# Minibinder interface with a bacterial NIPSNAP domain protein

The target is a bacterial NIPSNAP domain containing protein, or possibly one domain of it. The site spans a helical surface and the neighboring strands, and it mixes hydrophobic and charged side chains.

Target sequence: MFYEMRTYTVKIGKLANYIKLFEDVGLPIISKYSKLIGYWQTESGELNQVIHIWEYDSLDVRVKKRQQLYQDKRWLTDFIPLALPMLEKQESRILVPSSFSPIK

Starting binder, 73 residues: GLSRAEKRKLLKGIEDMAKAFSDNPNFSKAQMAKAEKVFKKAIELIKNADDDSPEAQKIFDELVDLLIEIDIH

Modelled complex:
């Protein structure tokens, strides 16, 4: 399996609002296309961040599923226009698990 | 095709996103200019067109391509 770890820096004062928007609006939509492994907020170090990990069968599947997500009207009208203005920075890492990983 | 309510919601979201791009210090001037051009076309589409034409679909596809490049999960 391939995994994608995403780290978003959320604007100061918006973290709780961003997480609630994702739980209430984003997650029900994106779950049709992508498998969420975990969703965290940072407790120390760099604050005002969420870290979330997604699982895909292949990088080609990732491309296809993301295109399908961005064709979903609710993603474009209900989530992205509210979510995007709250974000300061985004980072992504594609992860390949080691054979001993519990998730692989 | 989008309903009247869906068009109004999308137009409002497009305006908010356009402001977020213009206010965000992390986007380059080139990125903001590209985004502004796409958002202007999309706003004009909603105001002037029905969403059935090949031209309307092309503008919608450009908007989707821009949002995919931004790549929010």
């Amino acid at each position: 399996m391939f995994y994608e770890m995403r780290t978003y820096t959320v604007k100061i004062g918006k973290l709780a609002n961003y997480i609630k928007l994702f739980e209430d609006v984003g997650l029900p939509i994106i779950s049709k296309y992508s498998k969420l492994i975990g969703y965290w907020q940072t407790e120390s170090g760099e604050l005002n961040q969420v870290i979330h990990i997604w699982e895909y069968d292949s990088l080609d599947v990732r491309v296809k599923k993301r295109q399908q997500l961005y064709q979903d009207k609710r993603w474009l009208t209900d989530f992205i226009p509210l979510a995007l203005p709250m974000l300061e920075k985004q980072e992504s890492r594609i992860l390949v698990p080691s054979s001993f990983s519990p998730i692989k | 095709g989008l309903s009247r309510a869906e068009k109004r919601k999308l137009l409002k979201g497009i305006e908010d996103m356009a402001k977020a791009f213009s206010d965000n210090p992390n986007f380059s001037k080139a990125q903001m200019a590209k985004a502004e051009k796409v958002f202007k076309k999309a706003i004009e589409l909603i105001k002037n067109a029905d969403d059935d034409s090949p031209e309307a679909q092309k503008i919608f596809d450009e908007l989707v391509d821009l949002l995919i490049e931004i790549d929010i999960h």

All structures and binding effects described here come from computation, not from experiment.

At the start, binder helix 1 runs along target Thr77 to Pro85, and helix 3 lies against target Gln67, Tyr70 and Leu76. The binder's C-terminal tail reaches toward target Arg6 and Arg66. Each mutant is made from, and compared with, the current lead, meaning the best design so far.

## The tail and helix 3

I72V+H73G changes the tip of the tail. Binder Ile72 rests on target Ile80, Leu84 and Leu87, while His73 touches target Arg6, Ile30, Trp54 and Arg66 and hydrogen-bonds to Tyr56. The pair is expected to enhance affinity and becomes the current lead. Val72 stays on target Ile80 and Leu84, and the Gly73 backbone bonds to Tyr8 and Arg66. A smaller tail may settle more easily, though neither swap is tested alone.

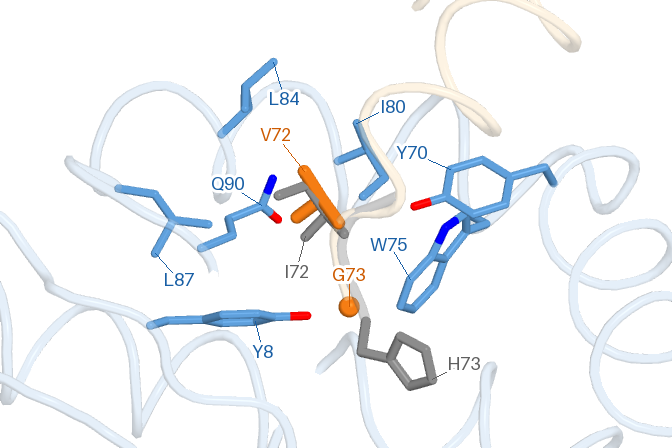
I72V+H73G, with old side chains in gray, new ones in orange and target residues, including Tyr8, Ile80 and Leu84, in blue. Throughout, dashed lines are the polar contacts of just the one model drawn; the discussion ignores those that don't recur across predictions.

L67I alters a helix 3 leucine that leans on target Tyr70. Predicted binding is weaker, so Leu67 stays. Isoleucine keeps Tyr70 and adds target Leu76, but the tail loses backbone hydrogen bonds to Arg6 and Arg66. Branching closer to the backbone may shift the helix and the tail beyond it.

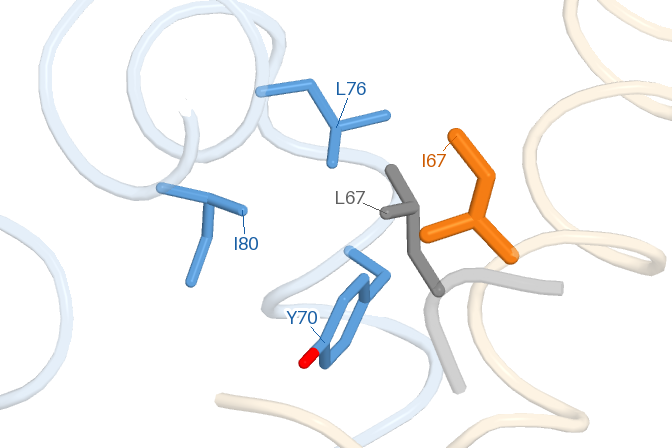
L67I beside target Tyr70, Leu76 and Ile80.

In D71N+G73V, the outgoing Asp71 forms salt bridges with target Arg6, Arg62 and Arg66 but sits near the like-charged Glu4, and Gly73 makes only backbone contacts. The predicted gain is large, and both swaps are carried forward. Asn71 hydrogen-bonds to target Glu4, Arg6 and Arg62, while Val73 nestles among Tyr8, Trp75, Phe79 and Ile80. Relief of charge repulsion, filling of a hydrophobic pocket, or both could be responsible.

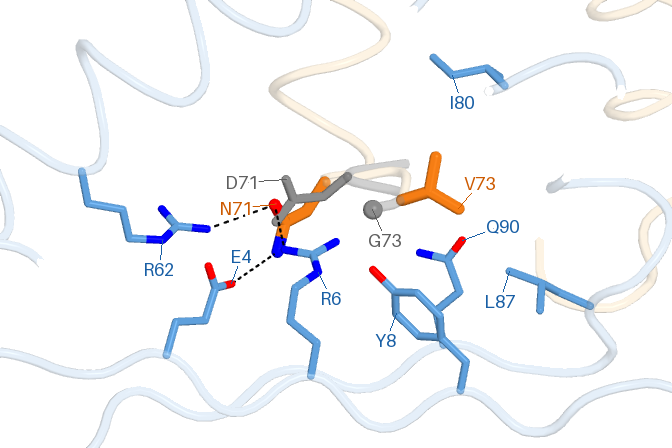
D71N+G73V with target Glu4, Arg6, Tyr8, Arg62 and Ile80.

F60W enlarges the helix 3 ring that lies against target Gln71 and Leu76. This mutant ranks far worse and is dropped. Trp60 keeps Leu76 and trades Gln71 for target Lys73. The indole may fit poorly, but so modest a change in contacts does not explain the size of the loss.

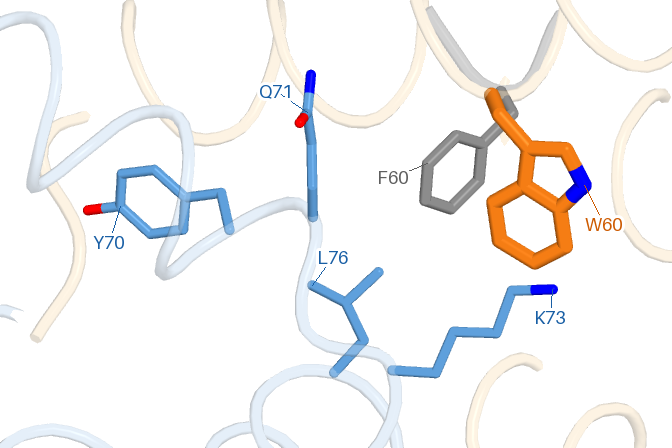
F60W near target Tyr70, Gln71, Lys73 and Leu76.

## Helix 1 and its neighbors

L10Y+F21W replaces binder Leu10, which contacts target Thr77, and Phe21, which contacts target Leu84. Predicted binding is much weaker, and neither swap is kept. Tyr10 reaches both Leu76 and Thr77, whereas Trp21 only grazes Leu84. One or both larger rings may keep helix 1 from seating well.

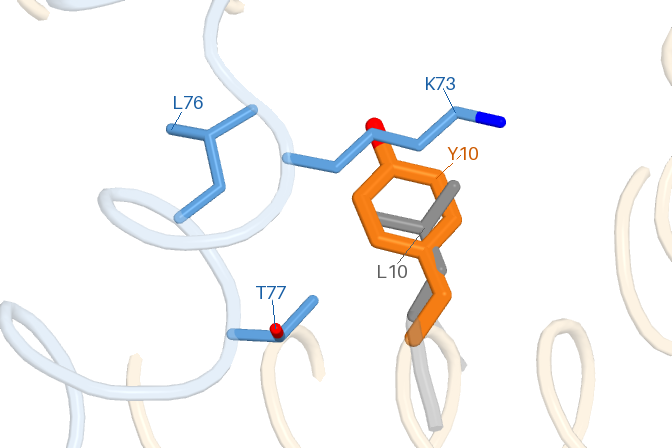
L10Y facing target Lys73, Leu76 and Thr77.

K9G+F60A trims two binder side chains: Lys9, which lies on target Thr77 and pairs with Asp78, and Phe60, on target Gln71 and Leu76. The result is a predicted loss, leaving the current lead in place. Gly9 hardly reaches Thr77, and Ala60 has no lasting target contact. Losing either the salt bridge or the ring could account for it.

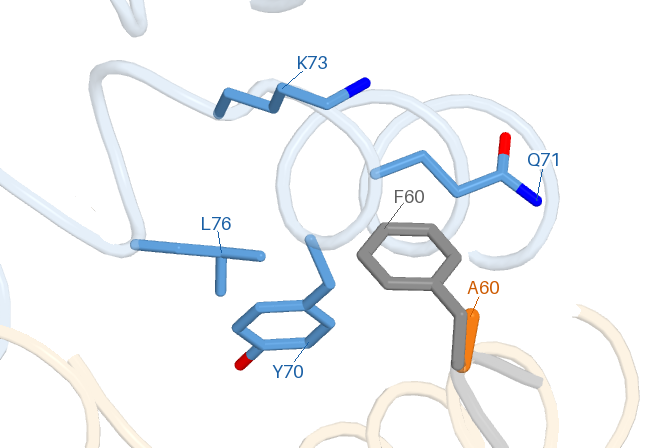
F60A with target Tyr70, Gln71, Lys73 and Leu76.

M17I+L45V combines a swap at binder Met17, which covers target Leu76, Ile80 and Pro81, with one at Leu45 in helix 2, off the interface. The mutant ranks better and takes over as the current lead. Ile17 meets the same target residues, and Val45 makes no stable contact. The contacts leave the gain unexplained, and either swap may contribute.

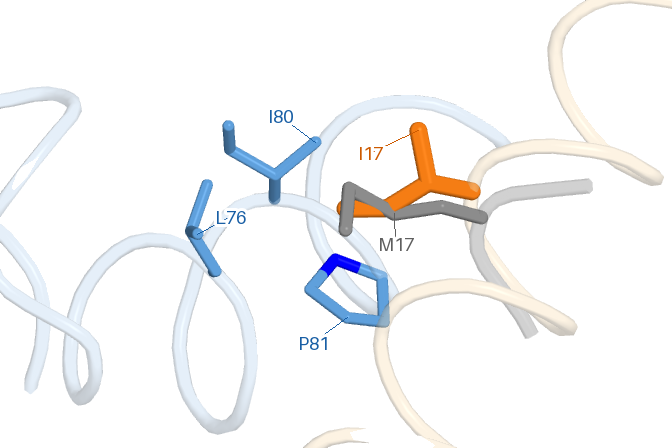
M17I against target Leu76, Ile80 and Pro81.

K9R+L67N changes the lysine paired with target Asp78 and the leucine on target Tyr70. It is expected to reduce affinity sharply and is set aside. The binder can no longer be placed reliably, so its new contacts are unknown. Since arginine preserves the charge, the polar residue at 67 is the likelier cause.

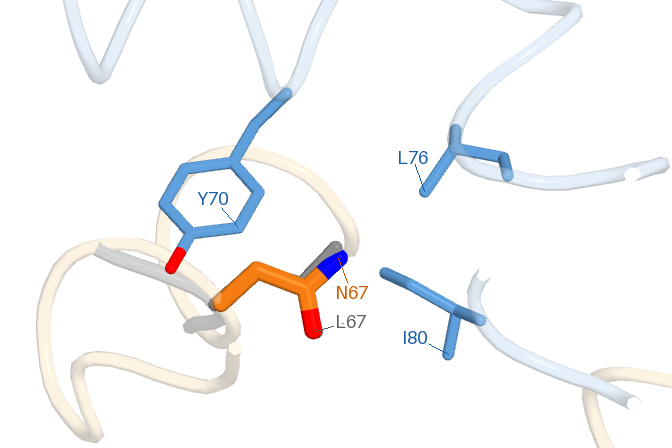
L67N alongside target Tyr70, Leu76 and Ile80.

S22A removes a hydroxyl from a helix 1 residue with no persistent target contact. Predicted binding is essentially unchanged, and the current lead retains serine. Ala22 also stays clear of the target, which probably explains the indifference.

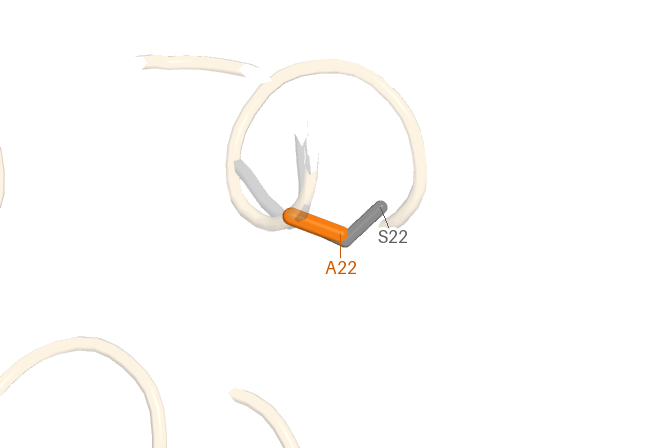
S22A, with no target residue near enough to be drawn.

## Around target Tyr70 and the arginine cluster

F60T+L67A shrinks binder Phe60, now touching target Gln71, Lys73 and Leu76, together with Leu67 on target Tyr70. A large predicted loss follows, and both original residues stay. Ala67 still meets Tyr70, but Thr60 loses hold of the target, and binder Leu10 parts from target Lys73. Helix 3 seems to need hydrophobic bulk at one or both positions.

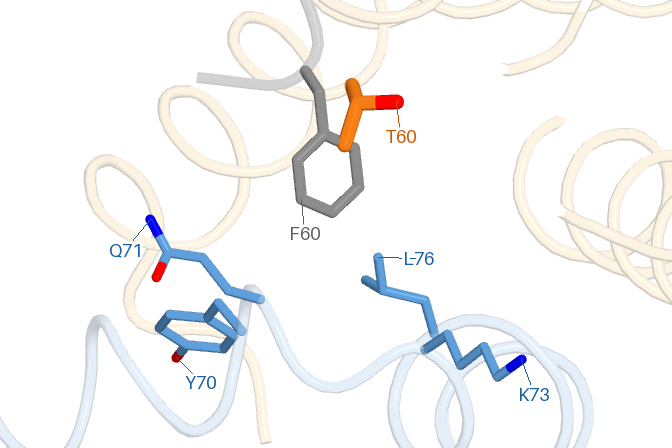
F60T next to target Tyr70, Gln71, Lys73 and Leu76.

V72A shortens the tail valine that sits against target Tyr70 and Leu84. It ranks far worse and is not adopted. Ala72 makes backbone hydrogen bonds to target Arg6, Arg66 and Tyr70 but loses the packing, and binder Val73 leaves target Trp75. This single swap suggests that backbone bonds cannot replace nonpolar contact here.

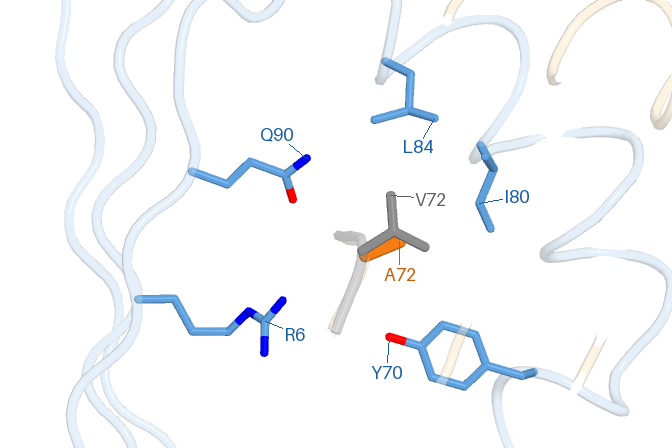
V72A among target Arg6, Tyr70, Ile80 and Leu84.

D16Q+V72N puts amides in place of binder Asp16, which touches target Pro81, and the same valine on Tyr70 and Leu84. The pair is expected to reduce affinity, so the current lead stands. Gln16 keeps Pro81. Asn72 hydrogen-bonds to target Arg66 but gives up the valine's packing, and binder Asn71 loses its bond to target Glu4. Position 72 is the more plausible source of the loss.

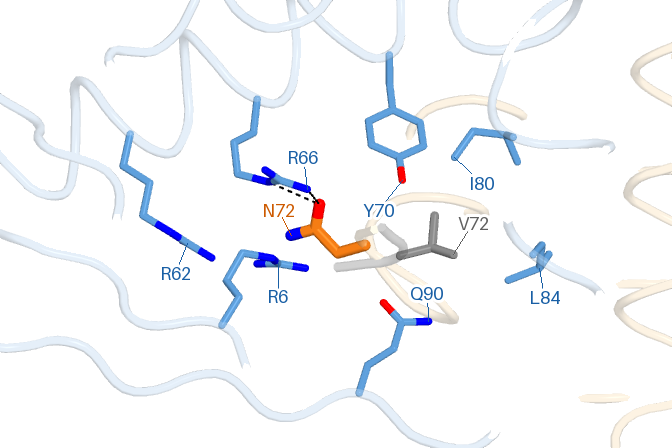
V72N with target Arg6, Arg66, Tyr70 and Leu84.

I68T places a smaller, more polar residue where helix 3 meets target Gln67 and Tyr70. Predicted binding is stronger, and the swap joins the current lead. Thr68 holds both contacts. Binder Val64 gains target Gln67, and Val73 gains a backbone bond to target Tyr8 while losing Trp75. Threonine may suit the polar Gln67 better and let the helix end and tail adjust.

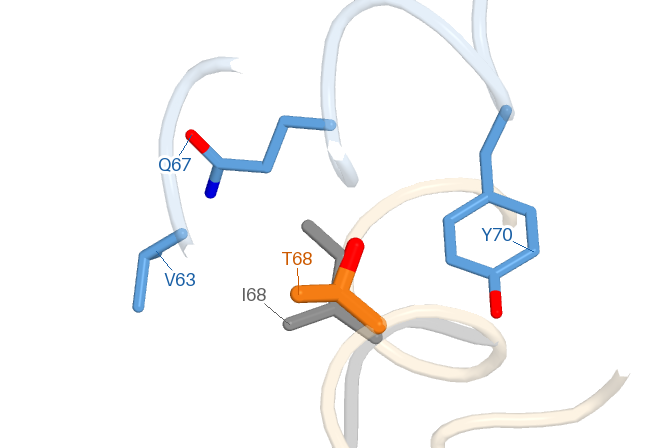
I68T beside target Val63, Gln67 and Tyr70.

N71Q lengthens the binder amide that hydrogen-bonds to target Glu4, Arg6 and Arg62. The mutant ranks worse, so Asn71 remains. Of those side-chain bonds, glutamine keeps only the one to Arg62, and the tail loses backbone bonds to target Arg66 and Tyr8. The extra methylene probably moves the amide out of register.

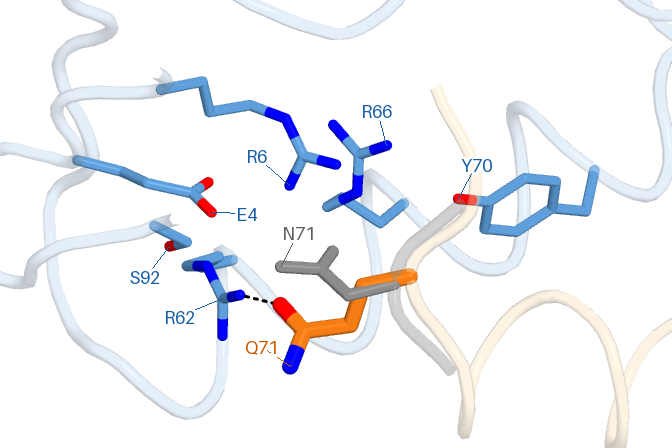
N71Q near target Glu4, Arg6, Arg62 and Arg66.

K9S+V72D replaces the lysine on target Thr77 and Asp78 and the valine on target Tyr70 and Leu84. Predicted binding is far weaker, and the mutant is discarded. Ser9 only brushes Thr77. Asp72 forms salt bridges with target Arg62 and Arg66, while binder Val64 and Thr68 lose target Gln67. The new charge pairs apparently cannot make up for the lost packing and the lost lysine salt bridge.

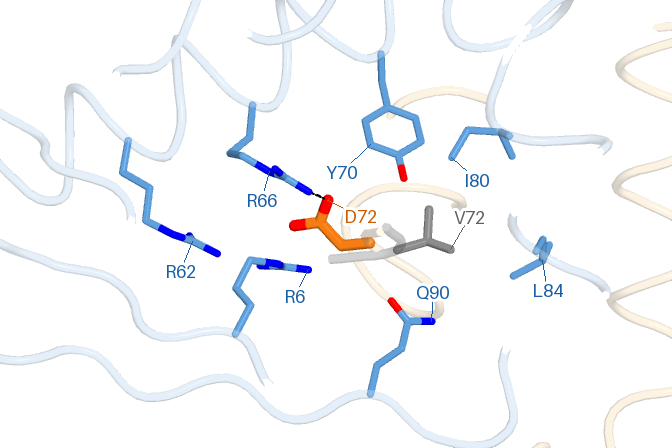
V72D with target Arg62, Arg66, Tyr70 and Leu84.

N71D+V73G restores earlier tail residues in place of Asn71, bonded to target Glu4, Arg6 and Arg62, and Val73, now on target Phe79, Ile80 and Leu84. The predicted loss is large, and the current lead is unchanged. Asp71 regains its arginine salt bridges but again lies near Glu4, and Gly73 offers only backbone bonds. This supports the earlier reading of the pair without separating the two swaps.

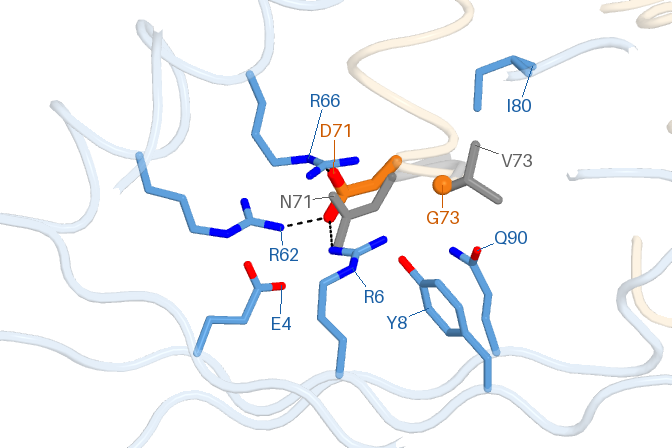
N71D+V73G among target Glu4, Arg6, Tyr8, Arg66 and Ile80.

L63Y+L67E changes binder Leu63, which just skims target Leu76, and Leu67, which lies on target Tyr70 and bonds to it through the backbone. The mutant ranks far worse and is not kept. No dependable binding arrangement emerges. A charge against Tyr70 is a plausible cause, in line with the other swaps at 67, although Tyr63 may also interfere.

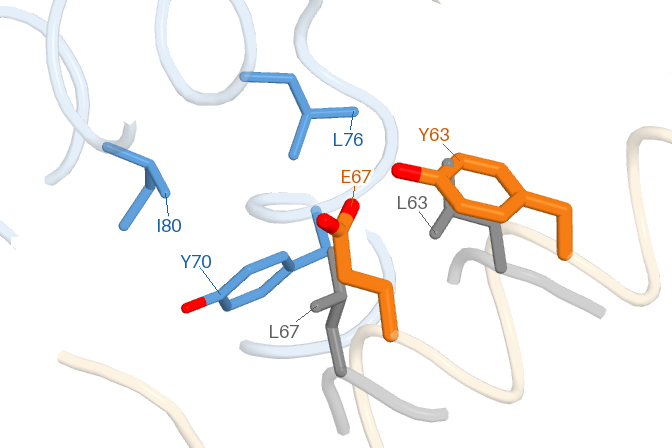
L63Y+L67E near target Tyr70, Leu76 and Ile80.

## The whole interface

The best design overall carries M17I+L45V+I68T+D71N+I72V+H73V. It ranks far better than the start, and its interface is predicted with confidence.

Final binder: GLSRAEKRKLLKGIEDIAKAFSDNPNFSKAQMAKAEKVFKKAIEVIKNADDDSPEAQKIFDELVDLLTEINVV

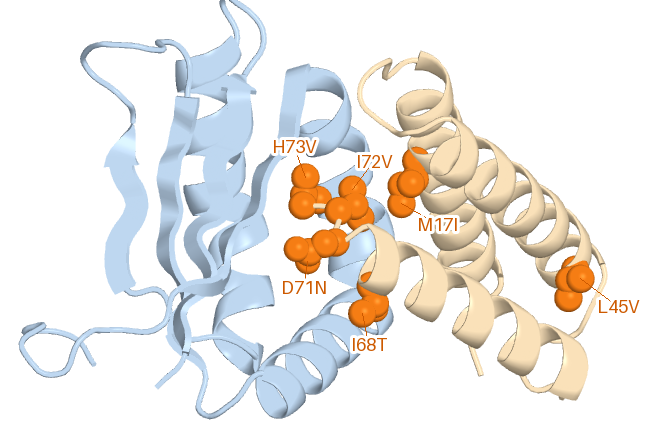
The final complex, with the target in pale blue, the binder in pale orange and side chains that differ from the start as orange spheres.

In the binder's tail, the predictions favor a short neutral amide at 71, able to bond with both target Glu4 and the nearby arginines. They favor compact hydrophobic residues after it, with Val72 on target Tyr70 and Leu84, and Val73 on Phe79, Ile80 and Leu84.

On helix 3, they favor Phe60 against target Gln71 and Leu76, Leu67 on Tyr70, and threonine over isoleucine at 68. On helix 1, the preferred design has Ile17 covering target Leu76, Ile80 and Pro81, and Lys9 paired with Asp78, though neither position is varied alone.

The predictions argue against tryptophan at 60, isoleucine at 67, glutamine at 71 and alanine at 72. Paired swaps also point, less directly, away from small residues at 60, small or polar ones at 67, and larger rings at 10 and 21. Despite the target's arginines, designs with aspartate at 71 or 72 are not favored, even when the modelled salt bridges form.